Redesigning a minibinder against a Burkholderiales stress responsive protein

The target is a stress responsive protein from Burkholderiales: MLRHIVMWTLKRPEDAPKVKALLDSCKGLVPGMYEFDVGIKTEGLEANCDVVLVSTFETKDALAAYIPHPHHQGVVAQIREMAATRHVVDFNV

The starting design is a minibinder of 66 residues: GLSFLEAESDEDYIYARYYVYKFFWANGTTYDPNSPDDIAIAEENADEIDAAMNADDEEDFYAWQA

Here is the predicted structure of the unmutated complex.
């Protein structure tokens, strides 16, 4: 199984709820998606990024199917306009 | 020439498979790598799939995926 984790900083941190809603709309787009959890800063807790995605894909092919999905690509286009930085790690679990 | 279907390298796996899935999504269906019919369709359209892959920049491909 593959864990897919992405962290963003946003040009405007107040856009974090909008980015979360966009990412949440990608839940269940392709077969083999398991965990798909989007986090934003909790008031009173430290955060040095604005949005995190923590997801799990059954196989490399599930991830390969997810990336080009038209809905996901529409979400990516919107996030790209709001994001300043992106960090990613994909690893076997 | 090298077909994306014949790329078995771990380095190229996601990048090559992306364009097959993208092709099938553009036609309203999901590629099934275990379907002989889907494999045959991908092989019949390999020139178009490879052209789309070669037109892209792999670094830009990975830069902003969610």

Every structure and effect described here comes from computer prediction, and none has been measured.

The first variant makes four changes to the binder: I14→F, Y21→R, D60→E and W64→F. It is expected to bind far more weakly than the starting design, our first incumbent. In the binder's first helix, I14 rests against target K60, while Y21 hydrogen bonds to target D61 and covers A64 and A65. In its third helix, D60 has no steady partner, but W64 lies across target R80, A83, T85 and R86. The variant cannot be placed reliably on the target, and the loss cannot be assigned to any one change.

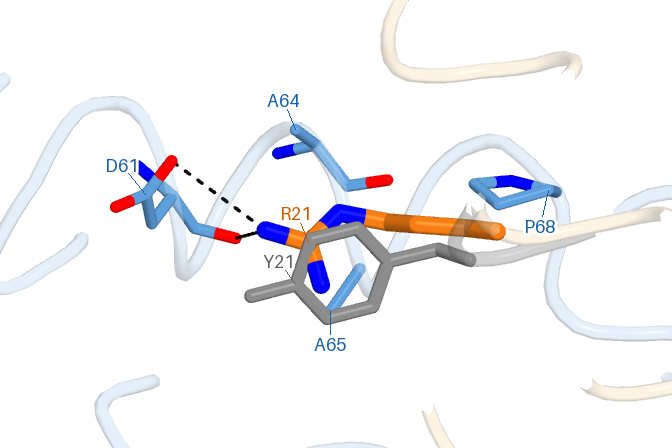
Binder Y21→R near target D61, A64, A65 and P68, with the old side chain in gray, the new one in orange and target residues in blue. Throughout, dashed lines are the polar contacts of just the one model drawn; some don't hold up in repeat predictions, and the text doesn't count them.

Next come I14→Q, R17→D, Y21→V and A66→K. Set against the incumbent, this variant is predicted to bind far more weakly. Binder R17 forms a salt bridge with target D61, so an aspartate could turn attraction into repulsion. The binder's last residue, A66, nestles against target W8 and makes backbone hydrogen bonds to H4 and H72, in a spot where lysine may be too long. Both explanations are guesses, since the variant has no dependable modelled position.

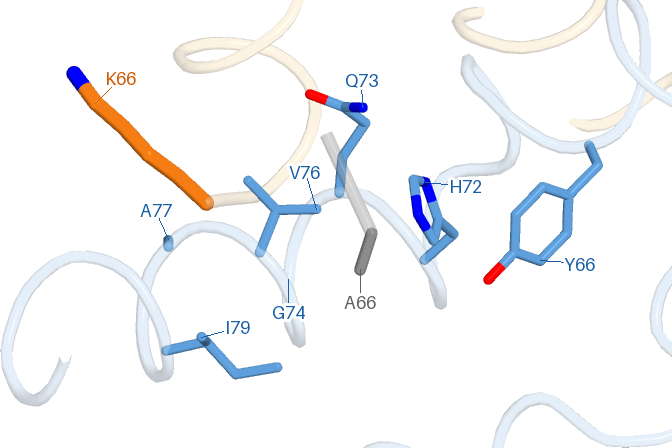
Binder A66→K, with the variant laid onto the earlier design's pose, near target Y66, H72, Q73 and V76.

With F61→I alone, the binder appears in the prediction to hold the target about as tightly as before. The phenylalanine, in the third helix, leans on target I67, which isoleucine only grazes. A smaller hydrophobic side chain seems adequate here, but it brings no gain, and F61 stays.

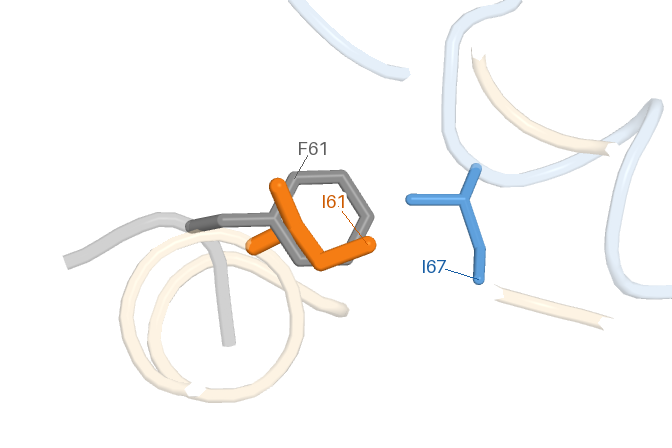
Binder F61→I beside target I67.

The Y21→R variant is expected to show weaker binding than the incumbent. Arginine could in principle pair with target D61, yet the binder no longer settles into a clear position. Tyrosine offers both a hydrogen bond to that aspartate and a flat ring over target A64 and A65, a combination that a flexible, charged side chain probably cannot match.

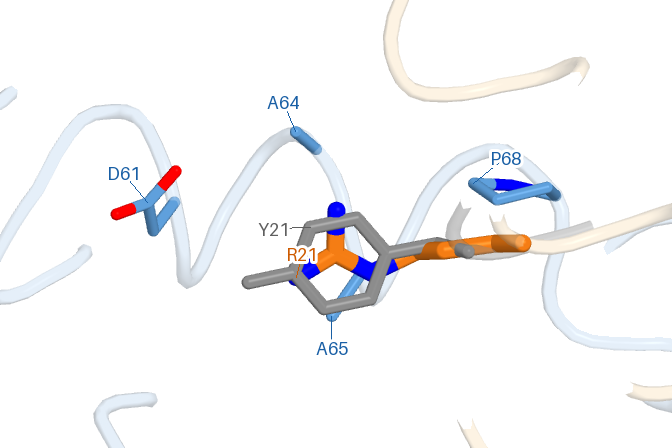
Binder Y21→R beside target D61, A64, A65 and P68.

Compare A63→E with the incumbent, and predicted binding is about the same. This third-helix residue hydrogen bonds to target R86 through its backbone, and glutamate keeps that bond. The new negative charge finds no salt bridge with the target's nearby arginines, which may be why it matters so little. The alanine is retained.

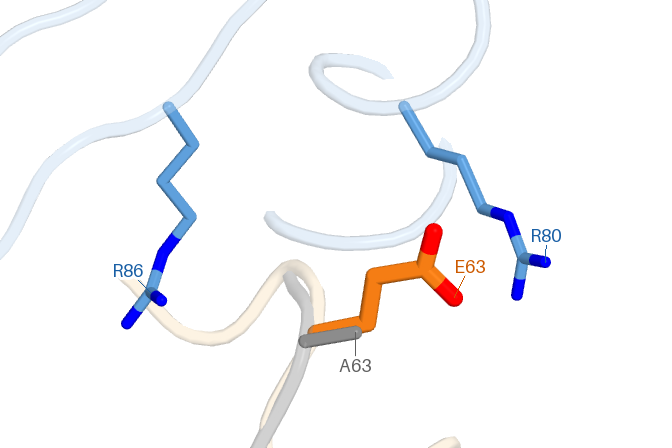
Binder A63→E near target R80 and R86.

With I14→Y, Y18→F, W25→S and W64→F, the modelled binder appears to hold the target less tightly. In the incumbent, Y18 sits against target I67 and P68, while W25 covers target P68, H69 and P70 and hydrogen bonds to the backbone of A65. Shrinking both W25 and W64 plausibly removes contact surface from separate parts of the site. However, the new arrangement is uncertain, and the four effects cannot be separated.

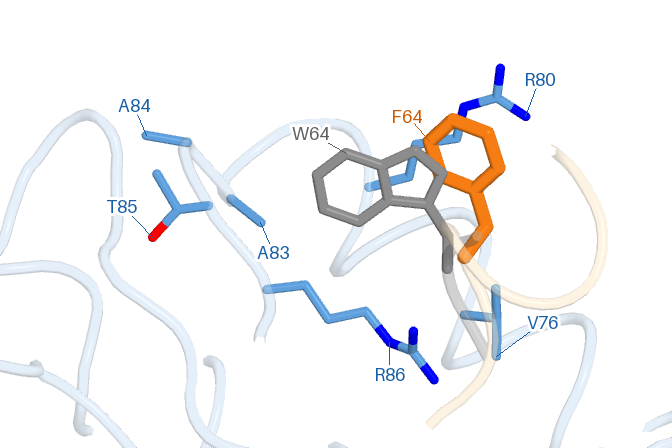
Binder W64→F among target V76, R80, A83, A84, T85 and R86.

The Y21→L variant is predicted to bind more weakly than the incumbent. Leucine is hydrophobic enough to suit target A64 and A65, but it has no ring and cannot hydrogen bond to target D61. No convincing bound arrangement emerges, suggesting that hydrophobicity alone does not replace this tyrosine.

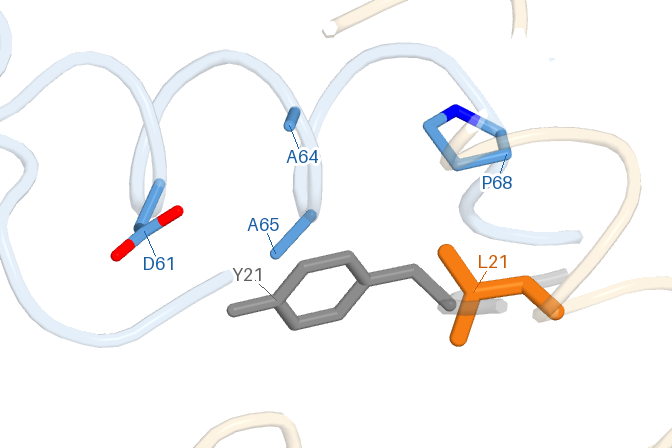
Binder Y21→L beside target D61, A64, A65 and P68.

Now take Y13→D, Y21→S, W25→L and Q65→E against the incumbent: the computed binding is far weaker. Binder Y13 touches target K60 and hydrogen bonds to D61, so aspartate could bring like charges together. In the binder's tail, Q65 fits against target I67 and H72 and hydrogen bonds to Q73, and a glutamate side chain would lose glutamine's ability to donate such a bond. Three aromatic side chains disappear as well. Any of these might contribute, and the variant's placement is too doubtful to say which.

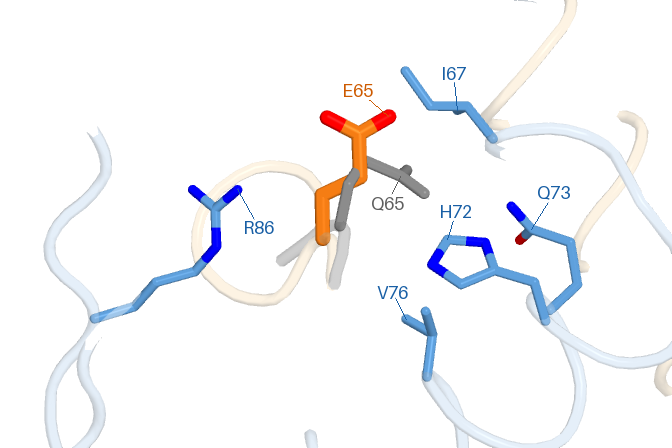
Binder Q65→E among target I67, H72, Q73, V76 and R86.

With Y21→V, the binder is predicted to grip the target less tightly. Short, branched valine offers neither tyrosine's reach over target A64 and A65 nor its bond to D61, and the complex again becomes uncertain. Since arginine, leucine and valine all fall short, the likely common cause is the loss of tyrosine's ring, its hydroxyl or both.

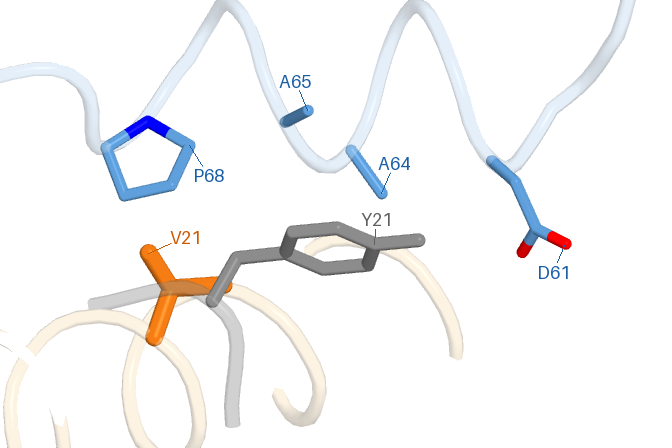
Binder Y21→V beside target D61, A64, A65 and P68.

The variant carrying F4→M, D10→T, R17→L and E58→R is expected to bind more strongly than the incumbent. It gives up the salt bridges from binder D10 to target K60 and from binder R17 to target D61. The new T10 only brushes target K60 and A64, while L17 settles against target P68, whose nonpolar ring suits leucine. Binder positions 4 and 58 make no steady contact before or after.

The neighbors change partners too. Binder Y13 leaves target D61 for A64, and binder I14 leaves target K60 for I67 and P68. The first helix seems to trade a charged patch for a more hydrophobic one, although no single change can take the credit. All four are carried forward in the new incumbent.

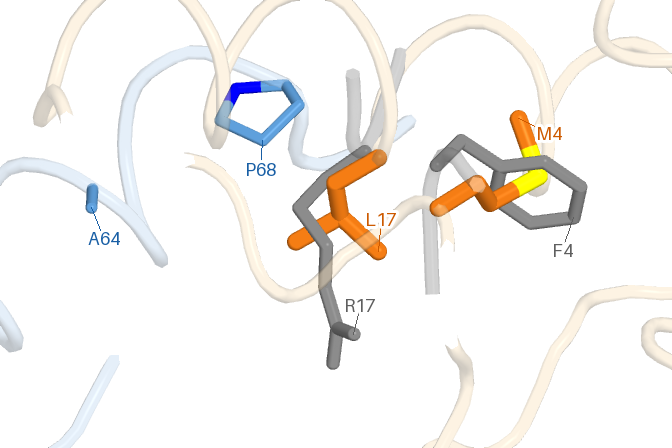
Binder R17→L and F4→M, with the old binder laid onto the new pose and target A64 and P68 drawn.

From there, the next variant adds T10→Y, Y21→L, F61→R and Q65→E. Relative to the incumbent, its predicted binding is far weaker. Binder Y21 now lies over target P68 and P70, while binder F61 and Q65 both meet target I67. Putting two charged groups beside that isoleucine is plausibly costly, as is removing the ring from the prolines, but there is no trustworthy model of the complex to confirm either idea.

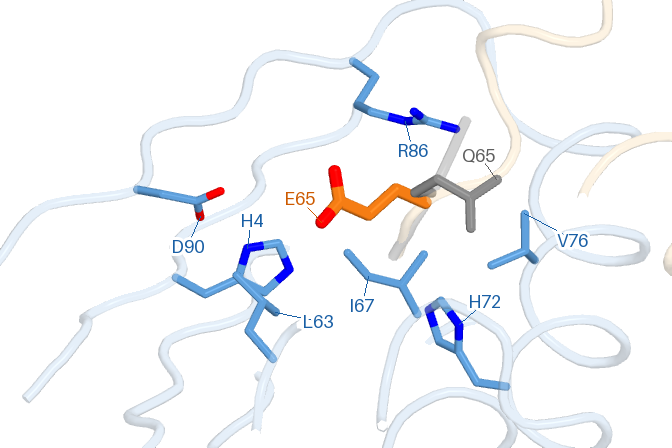
Binder Q65→E with surrounding target residues, including H4, I67, H72 and R86.

With Y62→F, the binder appears to bind more tightly in the prediction. The change removes only a hydroxyl from the third helix, and the residue keeps its backbone hydrogen bond to target R86. Next door, binder F61 gains a contact with target Q73. The helix may seat itself a little differently, though the contacts of position 62 itself do not explain the gain. F62 joins the incumbent.

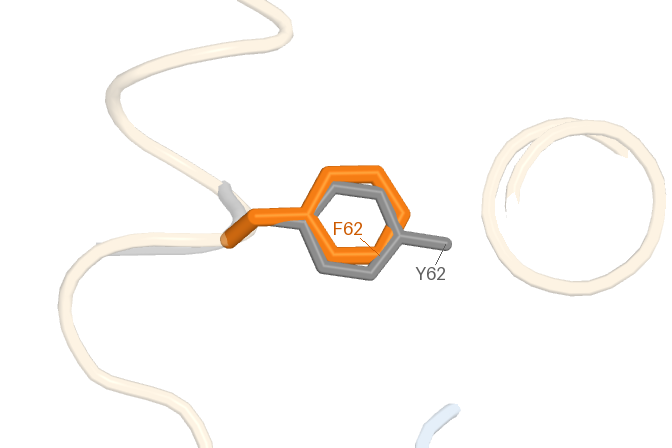
Binder Y62→F, with no target residue close enough to be drawn.

The Y13→R variant is expected to bind on a par with the incumbent. Tyrosine's contact with target A64 gives way to a salt bridge with target D61. At this point on the first helix the two kinds of interaction seem to be worth about the same, and Y13 is kept.

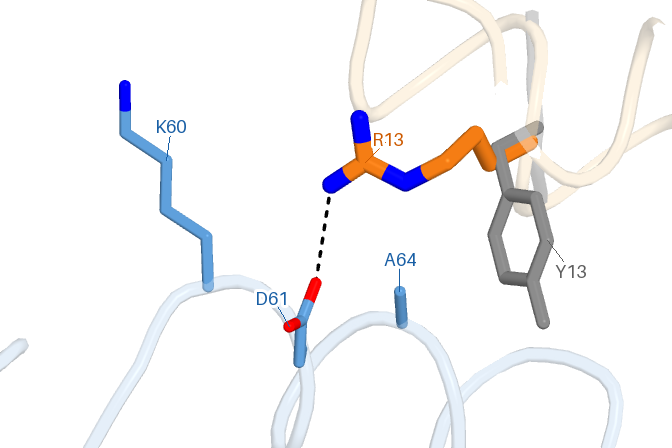
Binder Y13→R near target K60, D61 and A64.

Weighed against the incumbent, Y18→I gives weaker predicted binding. The tyrosine now reaches target Q73, whereas the shorter isoleucine sits against target A64, I67 and P68. Binder Y13 and I14 lose their hold on target A64, I14 also loses target I67, and both join T10 against target K60. The first helix seems to slip back toward the charged patch, so Y18 may help keep it aligned.

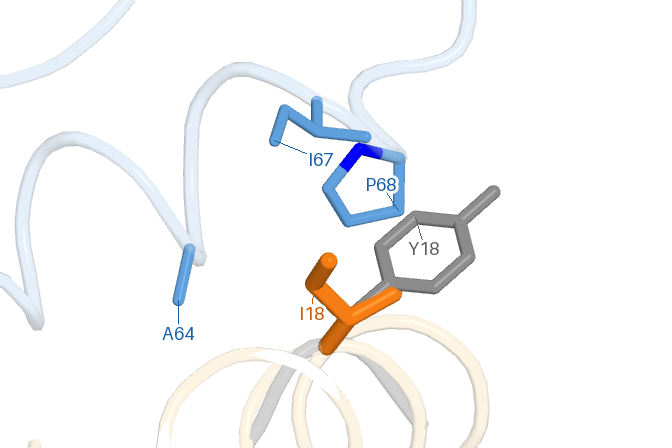
Binder Y18→I, with the old binder laid onto the new pose, beside target A64, I67 and P68.

With F61→S, the binder is predicted to hold the target far less tightly. The phenylalanine lies against target I67 and Q73, and with small, polar serine the binder has no well-defined place on the target. Isoleucine is tolerated here in the starting design, so the need is probably for hydrophobic bulk more than for a ring.

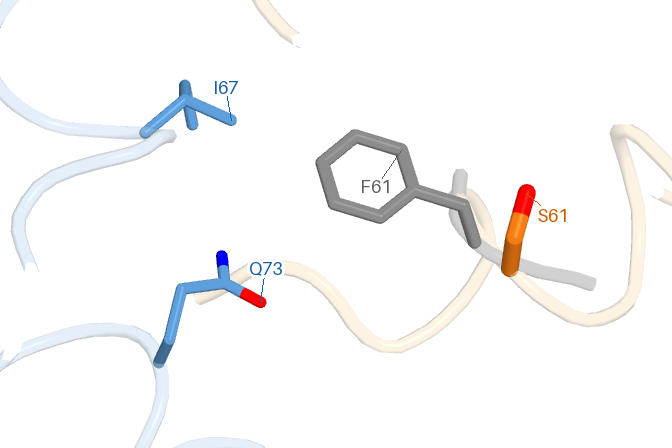
Binder F61→S beside target I67 and Q73.

The variant combining Y13→R, L17→F, Y21→I and F61→L is expected to show far weaker binding than the incumbent. It alters both binder L17 and Y21, which share target P68, as well as the F61 contact with target I67 and Q73. Y13→R is neutral alone, which points toward the other changes or their combination. Losing Y21 is a reasonable suspect, but the new contacts are too uncertain to read.

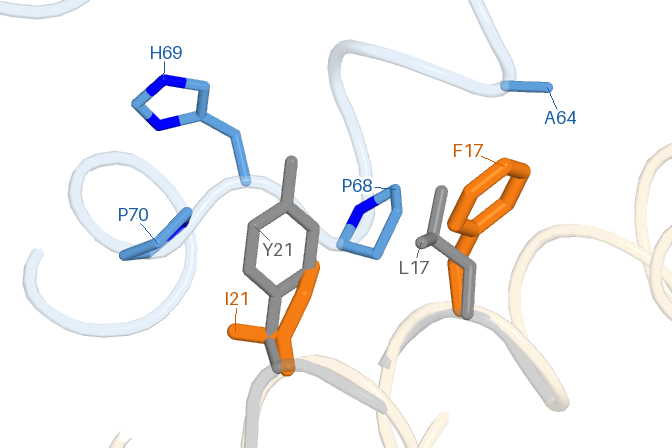
Binder Y21→I and L17→F, with the variant laid onto the earlier design's pose, near target A64, P68, H69 and P70.

Put I14→Y, L17→R, D60→E and W64→F up against the incumbent, and modelled binding is far weaker. Binder R17 regains its salt bridge with target D61, and position 14 moves from target A64 and I67 to K60. Binder Y21 leaves target P68 for D61 and A64, while binder Y18 swaps target Q73 for I67. This resembles the starting arrangement.

In the third helix, binder D60 has by now formed a salt bridge with target R80, which glutamate preserves. F64 also touches target R80 but loses tryptophan's contacts with A83, T85 and R86. The shifted helix and the smaller ring may both contribute.

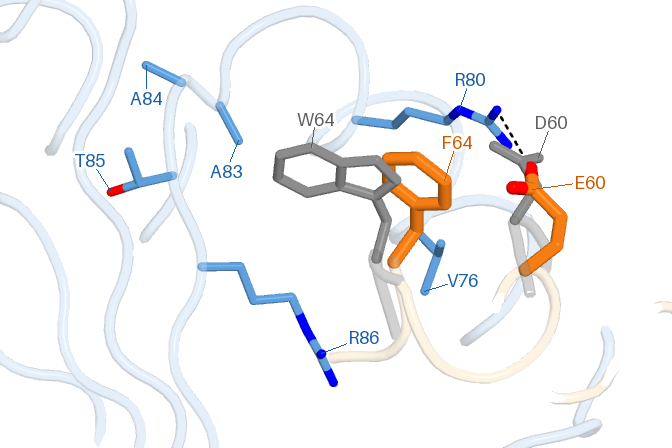
Binder W64→F and D60→E near target V76, R80, A83, T85 and R86.

With Y13→I, L17→I, Y21→L and W64→Y, the binder appears in the prediction to bind far less tightly. I17 still meets target P68, but I13 hardly reaches target A64, and L21 keeps target P68 while losing P70. Like phenylalanine, binder Y64 retains only target R80. Each swap looks fairly mild, yet together they thin the interface along both helices, which probably accounts for the drop.

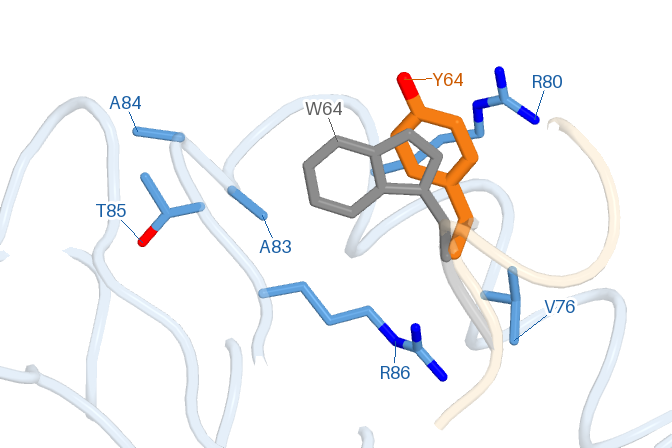
Binder W64→Y among target V76, R80, A83, A84, T85 and R86.

The W25→Q variant is predicted to show stronger binding than the incumbent. This first-helix tryptophan, broadly engaged in the starting design, now rests only on target P70, and glutamine makes just a glancing contact there. The contacts do not explain the gain, though a polar side chain may suit a position that has little of the target left to cover. Q25 is kept.

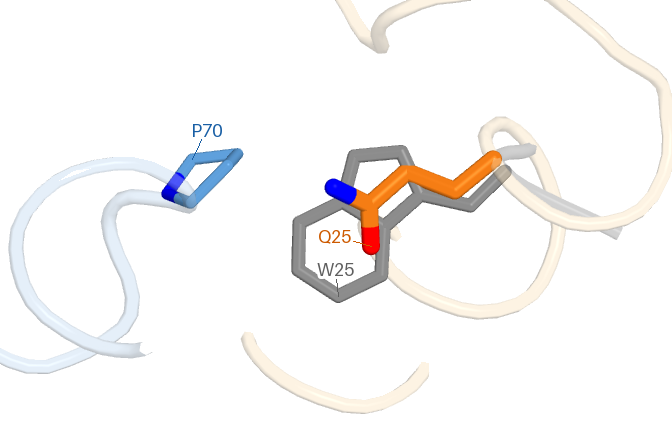
Binder W25→Q beside target P70.

The best design overall carries F4→M, D10→T, R17→L, W25→Q, E58→R and Y62→F, and it is predicted to bind far more strongly than the starting design.

Its sequence is: GLSMLEAESTEDYIYALYYVYKFFQANGTTYDPNSPDDIAIAEENADEIDAAMNADDREDFFAWQA

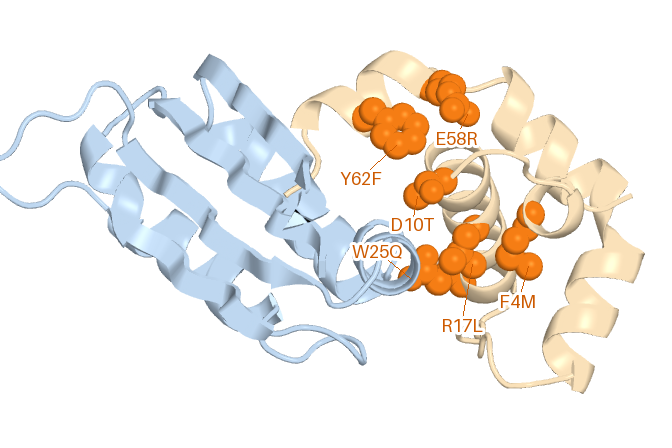
The whole final complex, with the target in pale blue, the binder in pale orange and side chains that differ from the start as orange spheres.

Against this target, the predictions favor a first helix that covers target A64, I67, P68 and P70 with nonpolar and aromatic surface. Binder I14 and L17 supply the aliphatic side chains, Y18 reaches target P68 and Q73, and Y21 spans the two prolines. Both tyrosines look worth keeping, since every variant that replaces either fares worse. Binder position 13 accepts tyrosine or arginine, and in this arrangement position 25 does better with glutamine than with tryptophan. Salt bridges to target K60 and D61 appear dispensable.

At the binder's other end, the predictions favor hydrophobic bulk at position 61 against target I67, phenylalanine at 62, and tryptophan at 64 to span target R80, A83, T85 and R86, with binder D60 pairing with that same R80. The backbones of binder residues 62, 63 and 65 hydrogen bond to target R86. Binder Q65 also bonds to target Q73, and the small terminal A66 sits against target W8 while its backbone bonds to target H4, Y66 and H72. The case for binder W64, Q65 and A66 is less direct, because none is ever changed alone. What the predictions disfavor is replacing Y18 or Y21, putting a small polar residue at 61, and combinations that shrink W64, add charged side chains to the tail or draw the first helix back toward target K60 and D61.